The target was a polyketide synthase from Actinomycetes, possibly a single domain of it: MRYQALMVRRFDEADADAVAGVFADHDATGLPARLGVAQRTLFHYQGLYFHLVQSDVEFLPRLYDARNDALIQDIDAKLRGYLRPYRKNEPAMAQSQATSFYQWHA

The starting binder was an antibody Fv: VH: QVQLVQSGAEVKKPGSSVKVSCKASGGNINNQTFIWVRQAPGQGLEWMGRIDPDDDFTNYAQKFQGRVTITADKSTTTAYMELSSLRSEDTAVYYCARRHNSYPGMVIGDWGQGTLVTVSS VL: DIQMTQSPSTLSASVGDRVTITCRASQSVHSFLAWYQQKPGKAPKLLIYKTDKLESGVPSRFSGSGSGTEFTLTISSLQPDDFATYYCQQYFRVSLTFGQGTKLEIK

A model of the two together, with the target as the first chain:
């Protein structure tokens, strides 16, 4: 995979199965594949939610361009009930992406 | 077992506000999510909103958005629900509840005794 | 929001009967479905979570089944203590919604 995006938020880990269900429904629409998503992995650790997207194209610009798509608005609305910003009072979209600072390939 | 004790019944005039309190005590008291549900006389259950006391993360039912405020005091394990601009249709028993300690998801485990709020001229 | 529709609204049955209450969701809730029992003047009580799992202390005559949009609560042999109103509730979304209730009357 040429590109990776990692989003970090807070959530209650007891909601992990419901959040997985929300993504399962969304991924079955085919829209993520059309946006270039090759693989999605969700992790949690100590109240933190980690969302890794792997793709052969830059995903986040494509996601932003699709922001008014009904399916994107739908999943965003569903996730707002579970996922909260890492820092209180942060804009919901602007501050969830982790910065890559090292990469190695065998 | 966790017990939820709510404030007493209230009689209110249309246009006023009511604030119902709910104190958690006993058992393993953690800062689990508080949930508010109401029931009009002879009617079913209606979710109003929830709060996580640790970070004040709140969600409200769309029907009550703009009229309901749910708050919590983590240090006293108490939640509050305030409903403004009351009208006769708001006459109901107001329940506080808590997320079940043992099950994943928003399964309601503990319920308070209910608070009757009567709105009449 | 996901609307939950129960049927029937009222059910009359005799002690010993097998009764079934149904709950339909307006869209899939997967298996995130709970059932509550409420007796007059009392708060609701959890019976079943995750579609078919019994809460501690609930008698085994209660059972749940279904998935997606169609769910049932079954009481295999009705007892006098089962006179109550029953509510389904989805918890797939944070915006929790309940069915309108089924009042079970014992003849």
């Amino acid at each position: 995979m040429r590109y990776q995006a990692l989003m970090v938020r807070r959530f209650d880990e007891a909601d992990a199965d419901a959040v997985a269900g929300v993504f399962a429904d969304h991924d079955a629409t085919g829209l993520p594949a059309r946006l270039g998503v090759a693989q999605r992995t969700l992790f949690h650790y100590q109240g933190l939610y980690f969302h890794l997207v792997q793709s052969d194209v830059e995903f986040l610009p494509r996601l932003y361009d699709a922001r008014n798509d009904a399916l994107i608005q739908d999943i965003d609305a569903k996730l707002r009930g579970y996922l909260r910003p890492y820092r209180k009072n942060e804009p919901a979209m602007a501050q969830s992406q982790a910065t890559s600072f090292y990469q190695w390939h065998a | 077992q966790v017990q939820l004790v709510q404030s007493g019944a209230e009689v209110k005039k249309p246009g006023s506000s009511v604030k119902v309190s709910c104190k958690a005590s006993g058992g393993n008291i953690n800062n689990q999510t508080f949930i508010w549900v109401r029931q009009a006389p002879g009617q079913g259950l209606e979710w109003m909103g929830r709060i996580d006391p640790d970070d004040d993360f709140t969600n409200y039912a769309q029907k009550f958005q703009g009229r309901v405020t749910i708050t919590a005091d983590k240090s006293t394990t108490t939640a509050y629900m305030e409903l403004s601009s009351l009208r006769s249709e708001d006459t109901a028993v107001y329940y506080c509840a808590r997320r079940h300690n043992s099950y994943p998801g928003m399964v309601i485990g503990d319920w308070g005794q209910g608070t009757l709020v009567t709105v009449s001229s | 929001d996901i609307q939950m529709t129960q049927s029937p609204s009222t059910l009359s049955a005799s002690v010993g009967d097998r009764v079934t209450i149904t709950c339909r969701a307006s869209q899939s809730v997967h298996s995130f479905l709970a059932w509550y029992q409420q007796k007059p003047g009392k708060a609701p009580k959890l019976l079943i979570y995750k579609t078919d799992k019994l809460e501690s202390g609930v008698p085994s005559r209660f059972s749940g089944s279904g998935s997606g949009t169609e769910f049932t609560l079954t009481i295999s042999s009705l007892q006098p203590d089962d006179f109550a109103t029953y509510y389904c509730q989805q918890y797939f979304r944070v915006s929790l919604t309940f069915g309108q209730g089924t009042k079970l009357e014992i003849k």

The site comprised helical target residues D17, A18, G21, V22, A24, D25, K78, R80, G81 and Y82, strand residue R10, and loop residues D12, A14, D15, L83, R84 and K88. Binder residues are marked HC (heavy chain) or LC (light chain) and numbered sequentially along each chain; unmarked residues belong to the target. Binding was never measured, and all structures and outcomes here came from computational prediction.

## HC F57Y, HC P104V and LC V94Q

The binder with HC F57Y, HC P104V and LC V94Q was predicted to be much weaker than the starting design, the initial running best. HC F57 had packed against G81, Y82 and R84, LC V94 had shared the G81 and Y82 surface, and HC P104 had grazed A14. The variant could not be placed reliably, and the causes could not be separated.

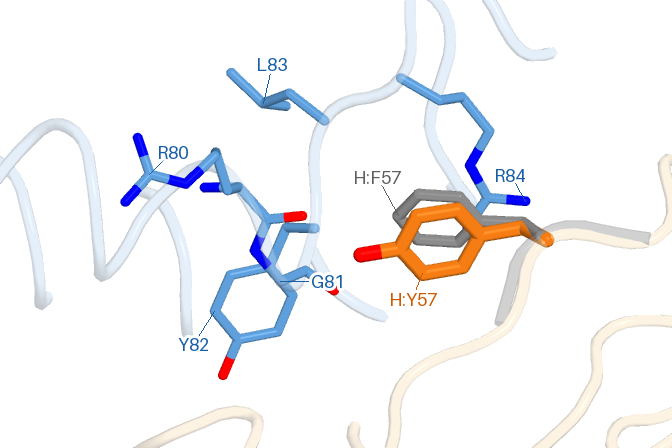
HC F57Y near target G81, Y82 and R84, overlaid on the earlier pose, with the old side chain gray, the new one orange and target residues blue. Each close-up shows one of several predicted models, with close polar atoms joined by dashes; some don't hold up in repeat predictions, and the text doesn't count them.

## LC V94Q

LC V94Q alone hurt predicted binding severely. Valine's packing on G81 and Y82 gave way to an uncertain binding mode. Glycine leaves the helix backbone exposed, and a compact hydrophobic group probably covered it better than a long polar amide.

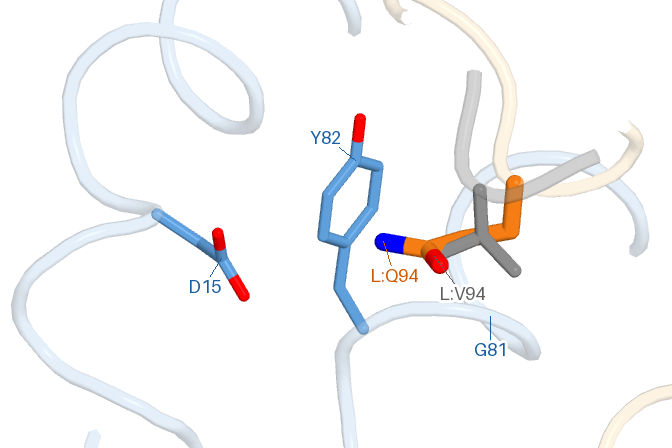
LC V94Q beside target D15, G81 and Y82.

## HC M106L

With HC M106L, the binder was likely tighter according to the prediction, and it became the running best. Methionine had brushed D15, while leucine also reached Y82. Hydrogen bonds appeared from HC R50 to the G81 backbone and from the LC Y91 backbone to Y82, suggesting that the branched side chain helped its neighbors settle.

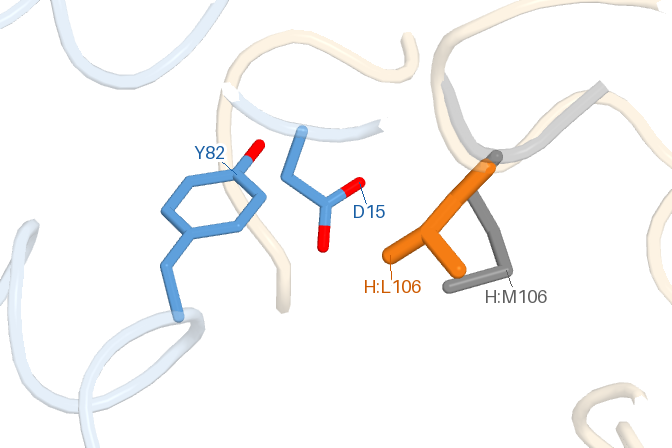
HC M106L with target D15 and Y82.

## HC F57W, LC H30R and LC F32Q

HC F57W, LC H30R and LC F32Q together seemed highly unfavorable to predicted binding. They enlarged the ring on G81, replaced a histidine that lay on G21 and hydrogen-bonded to D25, and put a polar group where phenylalanine had covered D17 and A18. No dependable pose remained.

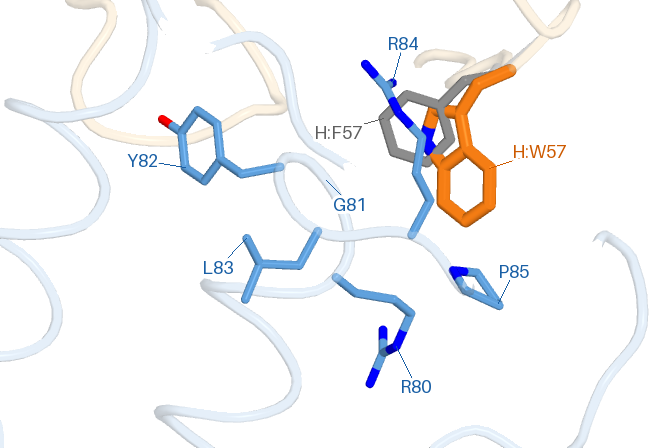
HC F57W and the target stretch from R80 to P85.

## HC N59V, HC R99Y and HC P104L

Against the running best, HC N59V, HC R99Y and HC P104L sharply lowered the computed affinity, leaving the complex unresolved. HC N59 had only skimmed R80 and G81, as HC P104 had A14. HC R99, however, had formed salt bridges with D12 and D15, which made its lost charge the likeliest cause.

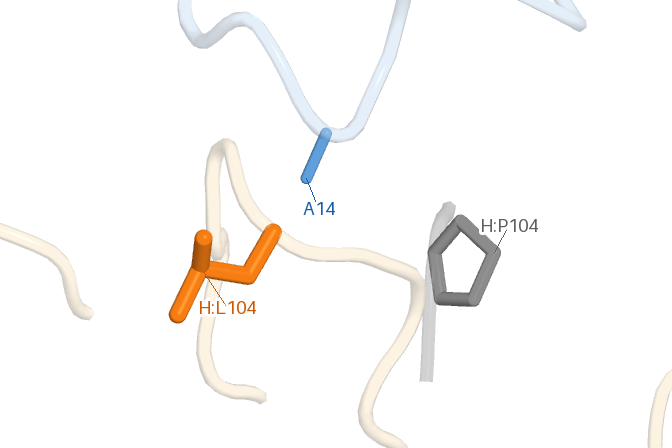
HC P104L near target A14, superimposed on the earlier pose.

## HC D56S, HC N59Q and HC G105I

Under HC D56S, HC N59Q and HC G105I, the modelled affinity fell steeply, with no trustworthy pose. HC D56 and HC N59 had made marginal contacts, with K88 and with R80 and G81, but HC G105 had hydrogen-bonded to A14 backbone to backbone. A bulky isoleucine may have prevented so close an approach.

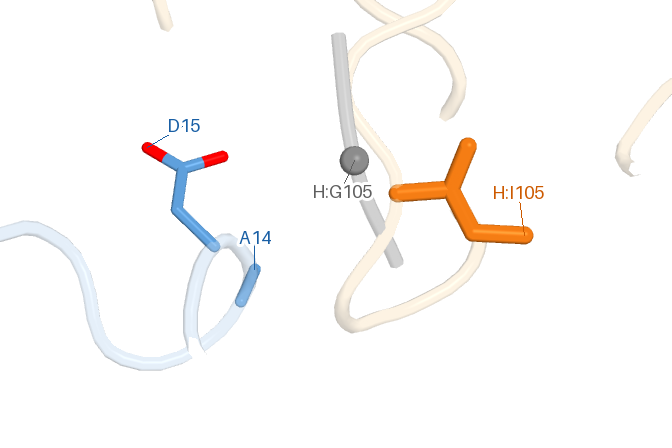
HC G105I near target A14 and D15, overlaid on the earlier pose.

## HC F57E, HC R99V and LC H30T

The design carrying HC F57E, HC R99V and LC H30T was predicted to be far weaker than the running best. It gave up the ring on G81 and Y82, the charge facing D12 and D15, and the histidine bonded to D25. Any of these losses could explain why it found no convincing placement.

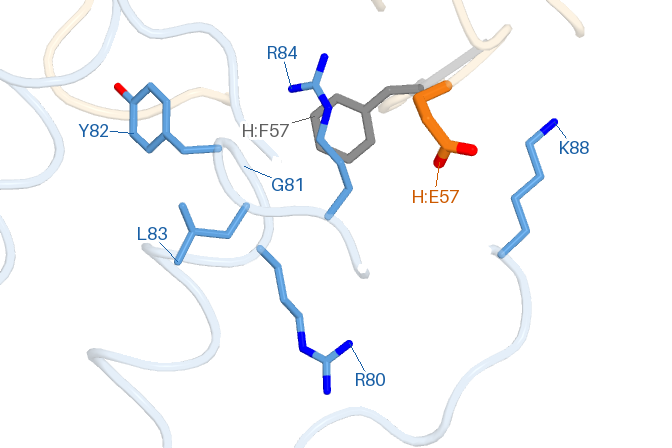
HC F57E near target G81, Y82, R84 and K88, superimposed on the earlier pose.

## HC R99H, HC G105E and LC R93L

HC R99H, HC G105E and LC R93L did great harm to predicted binding. HC H99 made no lasting contact in place of arginine's salt bridges. HC E105 traded the A14 backbone bond for a negative charge close to D17, and the LC Y91 bond to Y82 disappeared. LC L93 still packed on K78, so the heavy-chain mismatch with the acidic patch was probably responsible.

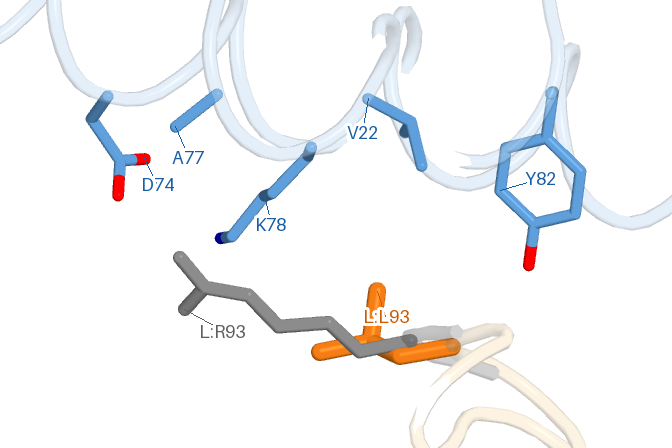
LC R93L among target V22, K78 and Y82.

## LC F32Y

LC F32Y gave a binder expected to be much looser than the running best. Phenylalanine had rested on D17 and A18, and adding only a hydroxyl left the pose in doubt. The position may have lacked room for a longer side chain, or a partner for its polar tip.

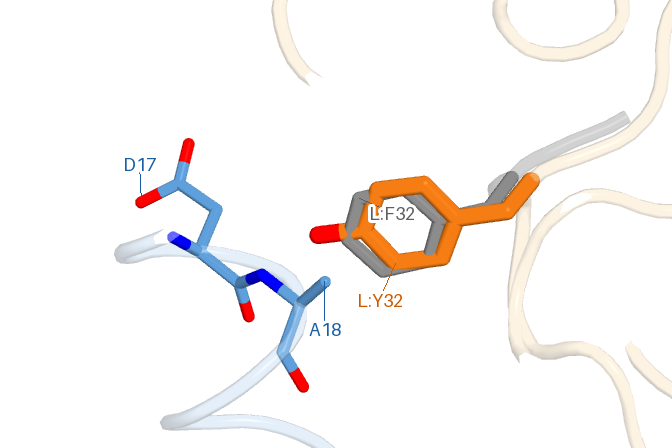
LC F32Y beside target D17 and A18.

## HC F57H

Placed alone in the running best, HC F57H appeared strongly unfavorable to modelled binding, and no credible complex formed. The smaller, more polar imidazole presumably could not reproduce phenylalanine's packing on G81, Y82 and R84.

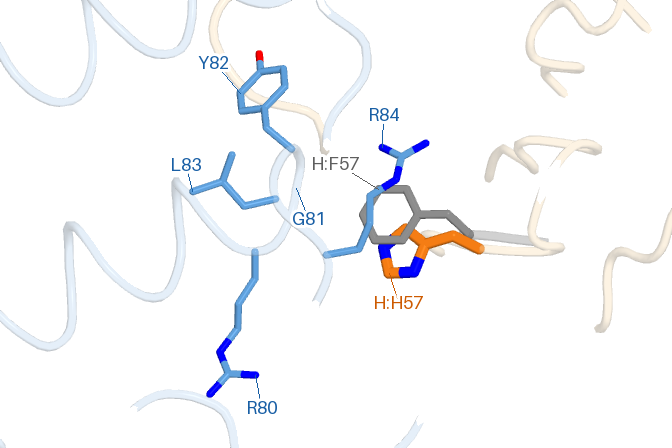
HC F57H near target G81, Y82 and R84, overlaid on the earlier pose.

## HC F57L, LC F32R and LC R93K

From the same baseline, HC F57L, LC F32R and LC R93K greatly lowered predicted affinity, again without a reliable pose. The rings on G81 and A18 were both removed, while the charge beside K78 stayed positive. Every replacement of HC F57 so far had fared badly, although only histidine had been tested alone.

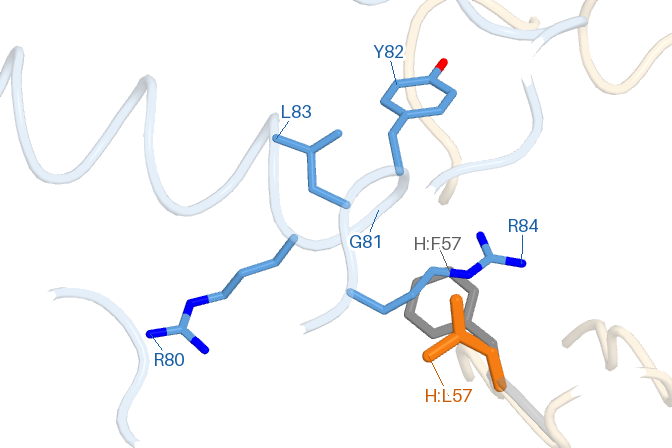
HC F57L near target G81, Y82 and R84, superimposed on the earlier pose.

## HC Y103R, HC P104A and LC F92L

Under HC Y103R, HC P104A and LC F92L, computed affinity moved downward. HC R103 formed a salt bridge with D12 and packed on A14, where tyrosine had made no steady contact, and HC A104 still grazed A14. LC L92 kept the backbone bond to Y82 but shifted its packing from G21 and V22 to A18 and G21. LC K50 also gained a salt bridge with D17, so the contacts did not readily explain the decline.

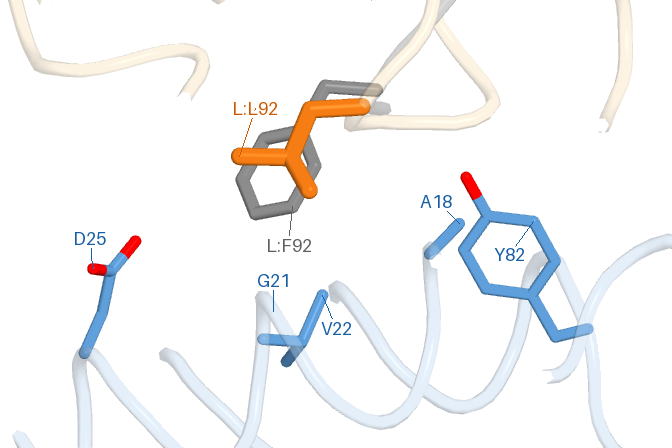
LC F92L with target A18, G21, V22 and Y82.

## HC G105R, LC F32L and LC F92R

The binder with HC G105R, LC F32L and LC F92R was predicted to be much weaker, and its position on the target was uncertain. Long, charged side chains replaced the glycine bonded to A14 and the ring on G21 and V22. Either might have outweighed any effect of leucine at the D17 and A18 contact.

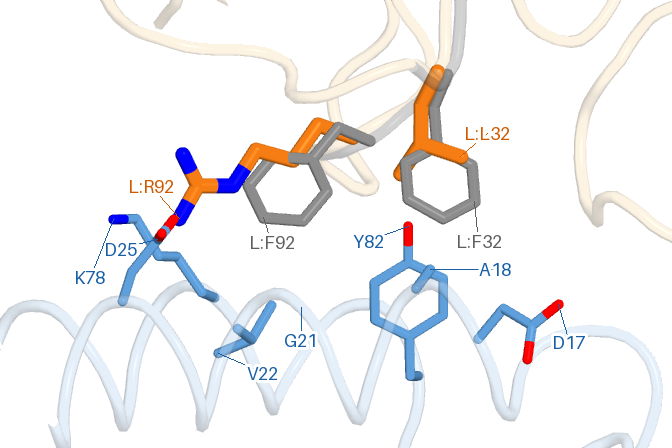
LC F92R and LC F32L near target D17, A18, G21 and V22, overlaid on the earlier pose.

## HC Y103G, LC F32L and LC R93L

HC Y103G, LC F32L and LC R93L helped predicted binding, and all were carried into a new running best. HC G103 now brushed A14, while the leucines preserved the packing on D17 and A18 and on K78. LC K50 paired with D17, LC F92 reached A18, and LC H30 bonded to the G21 backbone, although its packing on D25 and the LC Y91 bond to Y82 were lost.

Smaller side chains may have let the loops sit closer, and leucine removed a positive charge near K78, but no change was isolated. Both leucines had appeared in much poorer designs, which pointed to their companions there as the cause.

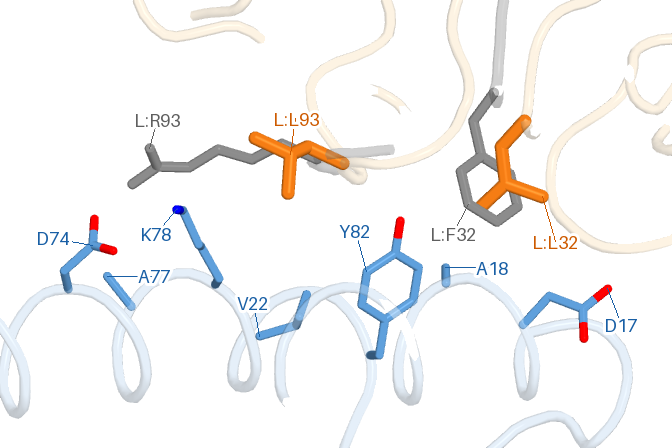
LC R93L and LC F32L with target D17, A18, K78 and Y82.

## HC N31R, HC P104A and LC F92L

With HC N31R, HC P104A and LC F92L, the binder was expected to be tighter again, and it became the running best. HC R31, like the asparagine before it, made no stable contact, and HC A104 grazed A14 but no longer D17. LC L92 retained the packing on A18, G21 and V22 and the backbone bond to Y82, and the LC Y91 bond to Y82 returned.

HC P104A and LC F92L had earlier accompanied a decline alongside HC Y103R. Their value may therefore have depended on the surrounding residues, and the gain could not be assigned to one change.

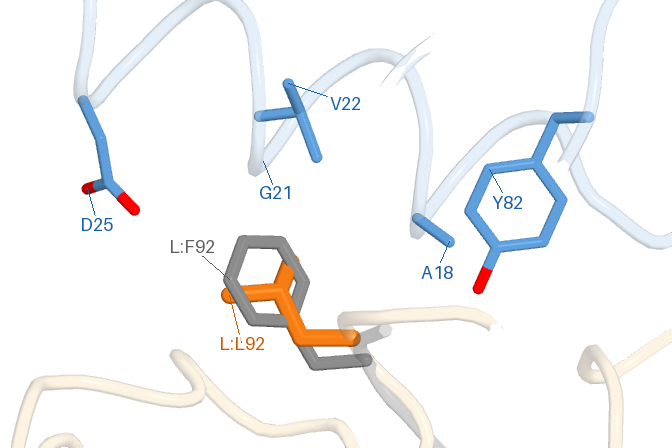
LC F92L against target A18, G21, V22 and Y82.

## HC D56E, HC N59W and HC L106H

HC D56E, HC N59W and HC L106H seemed unfavorable to predicted binding. HC position 56 stayed out of contact, HC W59 packed more fully on R80 and G81, and HC H106 hydrogen-bonded to D15. However, both HC position 106 and HC F57 lost touch with Y82, which may have cost more than the new contacts supplied.

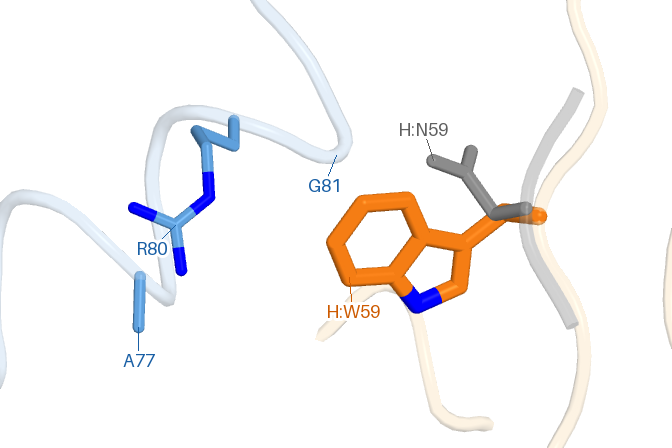
HC N59W beside target A77, R80 and G81.

## HC R50S, HC L106P and LC V94L

Relative to the running best, HC R50S, HC L106P and LC V94L lowered modelled affinity substantially. HC P106 and LC L94 kept their predecessors' contacts, and HC D52 gained packing on R84. HC S50 lost the bond to the G81 backbone, and HC F57 slipped off Y82. Arginine may thus have been useful despite its proximity to R84, although proline could also have distorted the loop.

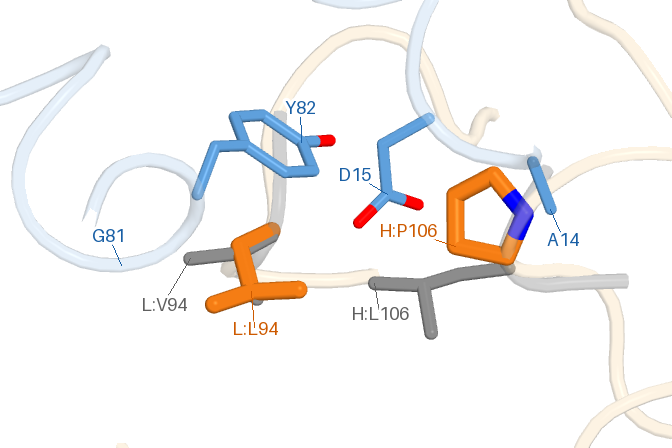
LC V94L and HC L106P with target A14, D15, G81 and Y82.

## HC N59G, HC A104L and HC L106F

Under HC N59G, HC A104L and HC L106F, predicted affinity declined. HC G59 lost the light contact with R80 and G81, HC L104 still only grazed A14, and HC F106 brushed D15 but not Y82. The added bulk apparently brought no better packing.

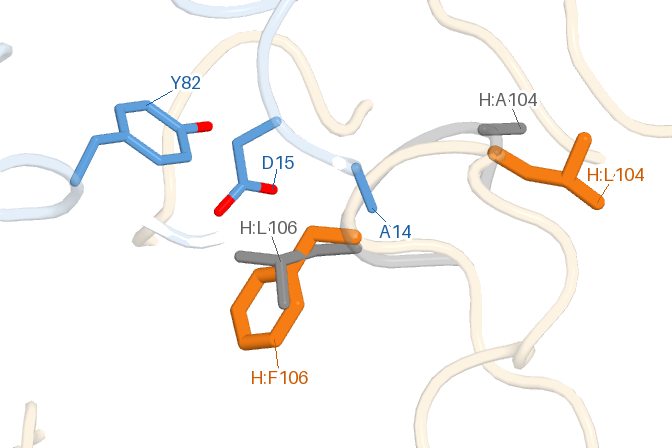
HC L106F and HC A104L near target A14, D15 and Y82.

## What the target favored

The best design overall carried HC N31R, HC Y103G, HC P104A, HC M106L, LC F32L, LC F92L and LC R93L. It was predicted to bind far better than the start, with a confidently modelled interface.

Its sequence was: VH: QVQLVQSGAEVKKPGSSVKVSCKASGGNINRQTFIWVRQAPGQGLEWMGRIDPDDDFTNYAQKFQGRVTITADKSTTTAYMELSSLRSEDTAVYYCARRHNSGAGLVIGDWGQGTLVTVSS VL: DIQMTQSPSTLSASVGDRVTITCRASQSVHSLLAWYQQKPGKAPKLLIYKTDKLESGVPSRFSGSGSGTEFTLTISSLQPDDFATYYCQQYLLVSLTFGQGTKLEIK

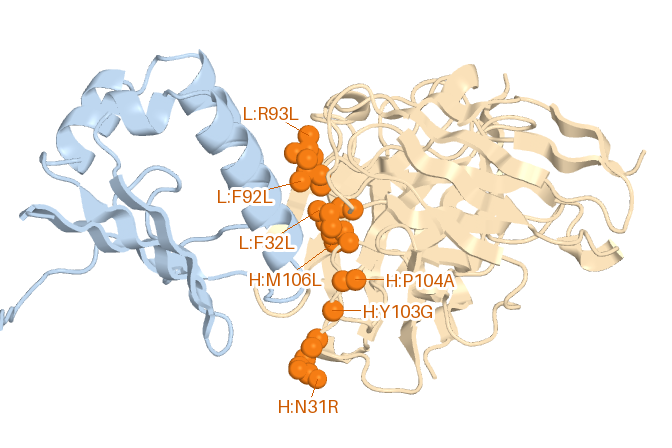
The final complex, with the target pale blue, the binder pale orange and side chains differing from the start as orange spheres.

The predictions favored close nonpolar packing around G81 and Y82, from phenylalanine at HC 57, valine at LC 94 and leucine at HC 106, the only improvement isolated. Leucines at LC 32, 92 and 93 suited the helical surface of A18, G21, V22 and K78, and small residues at HC 103 and 104 suited A14, though only in combination.

Polar contacts framed this packing. HC R99 paired with D12 and D15, HC D52 with R84, HC D55 with R10 and R84, and LC K50 with D17. Hydrogen bonds joined HC R50 to G81, HC G105 to A14, LC H30 to G21 and D25, and the LC 91, 92 and 94 backbone to Y82.

The predictions most clearly disfavored the more polar replacements LC V94Q, LC F32Y and HC F57H. Combined changes also argued against removing the arginines at HC 50 and 99, enlarging HC G105, or gaining peripheral contacts at the expense of packing on Y82.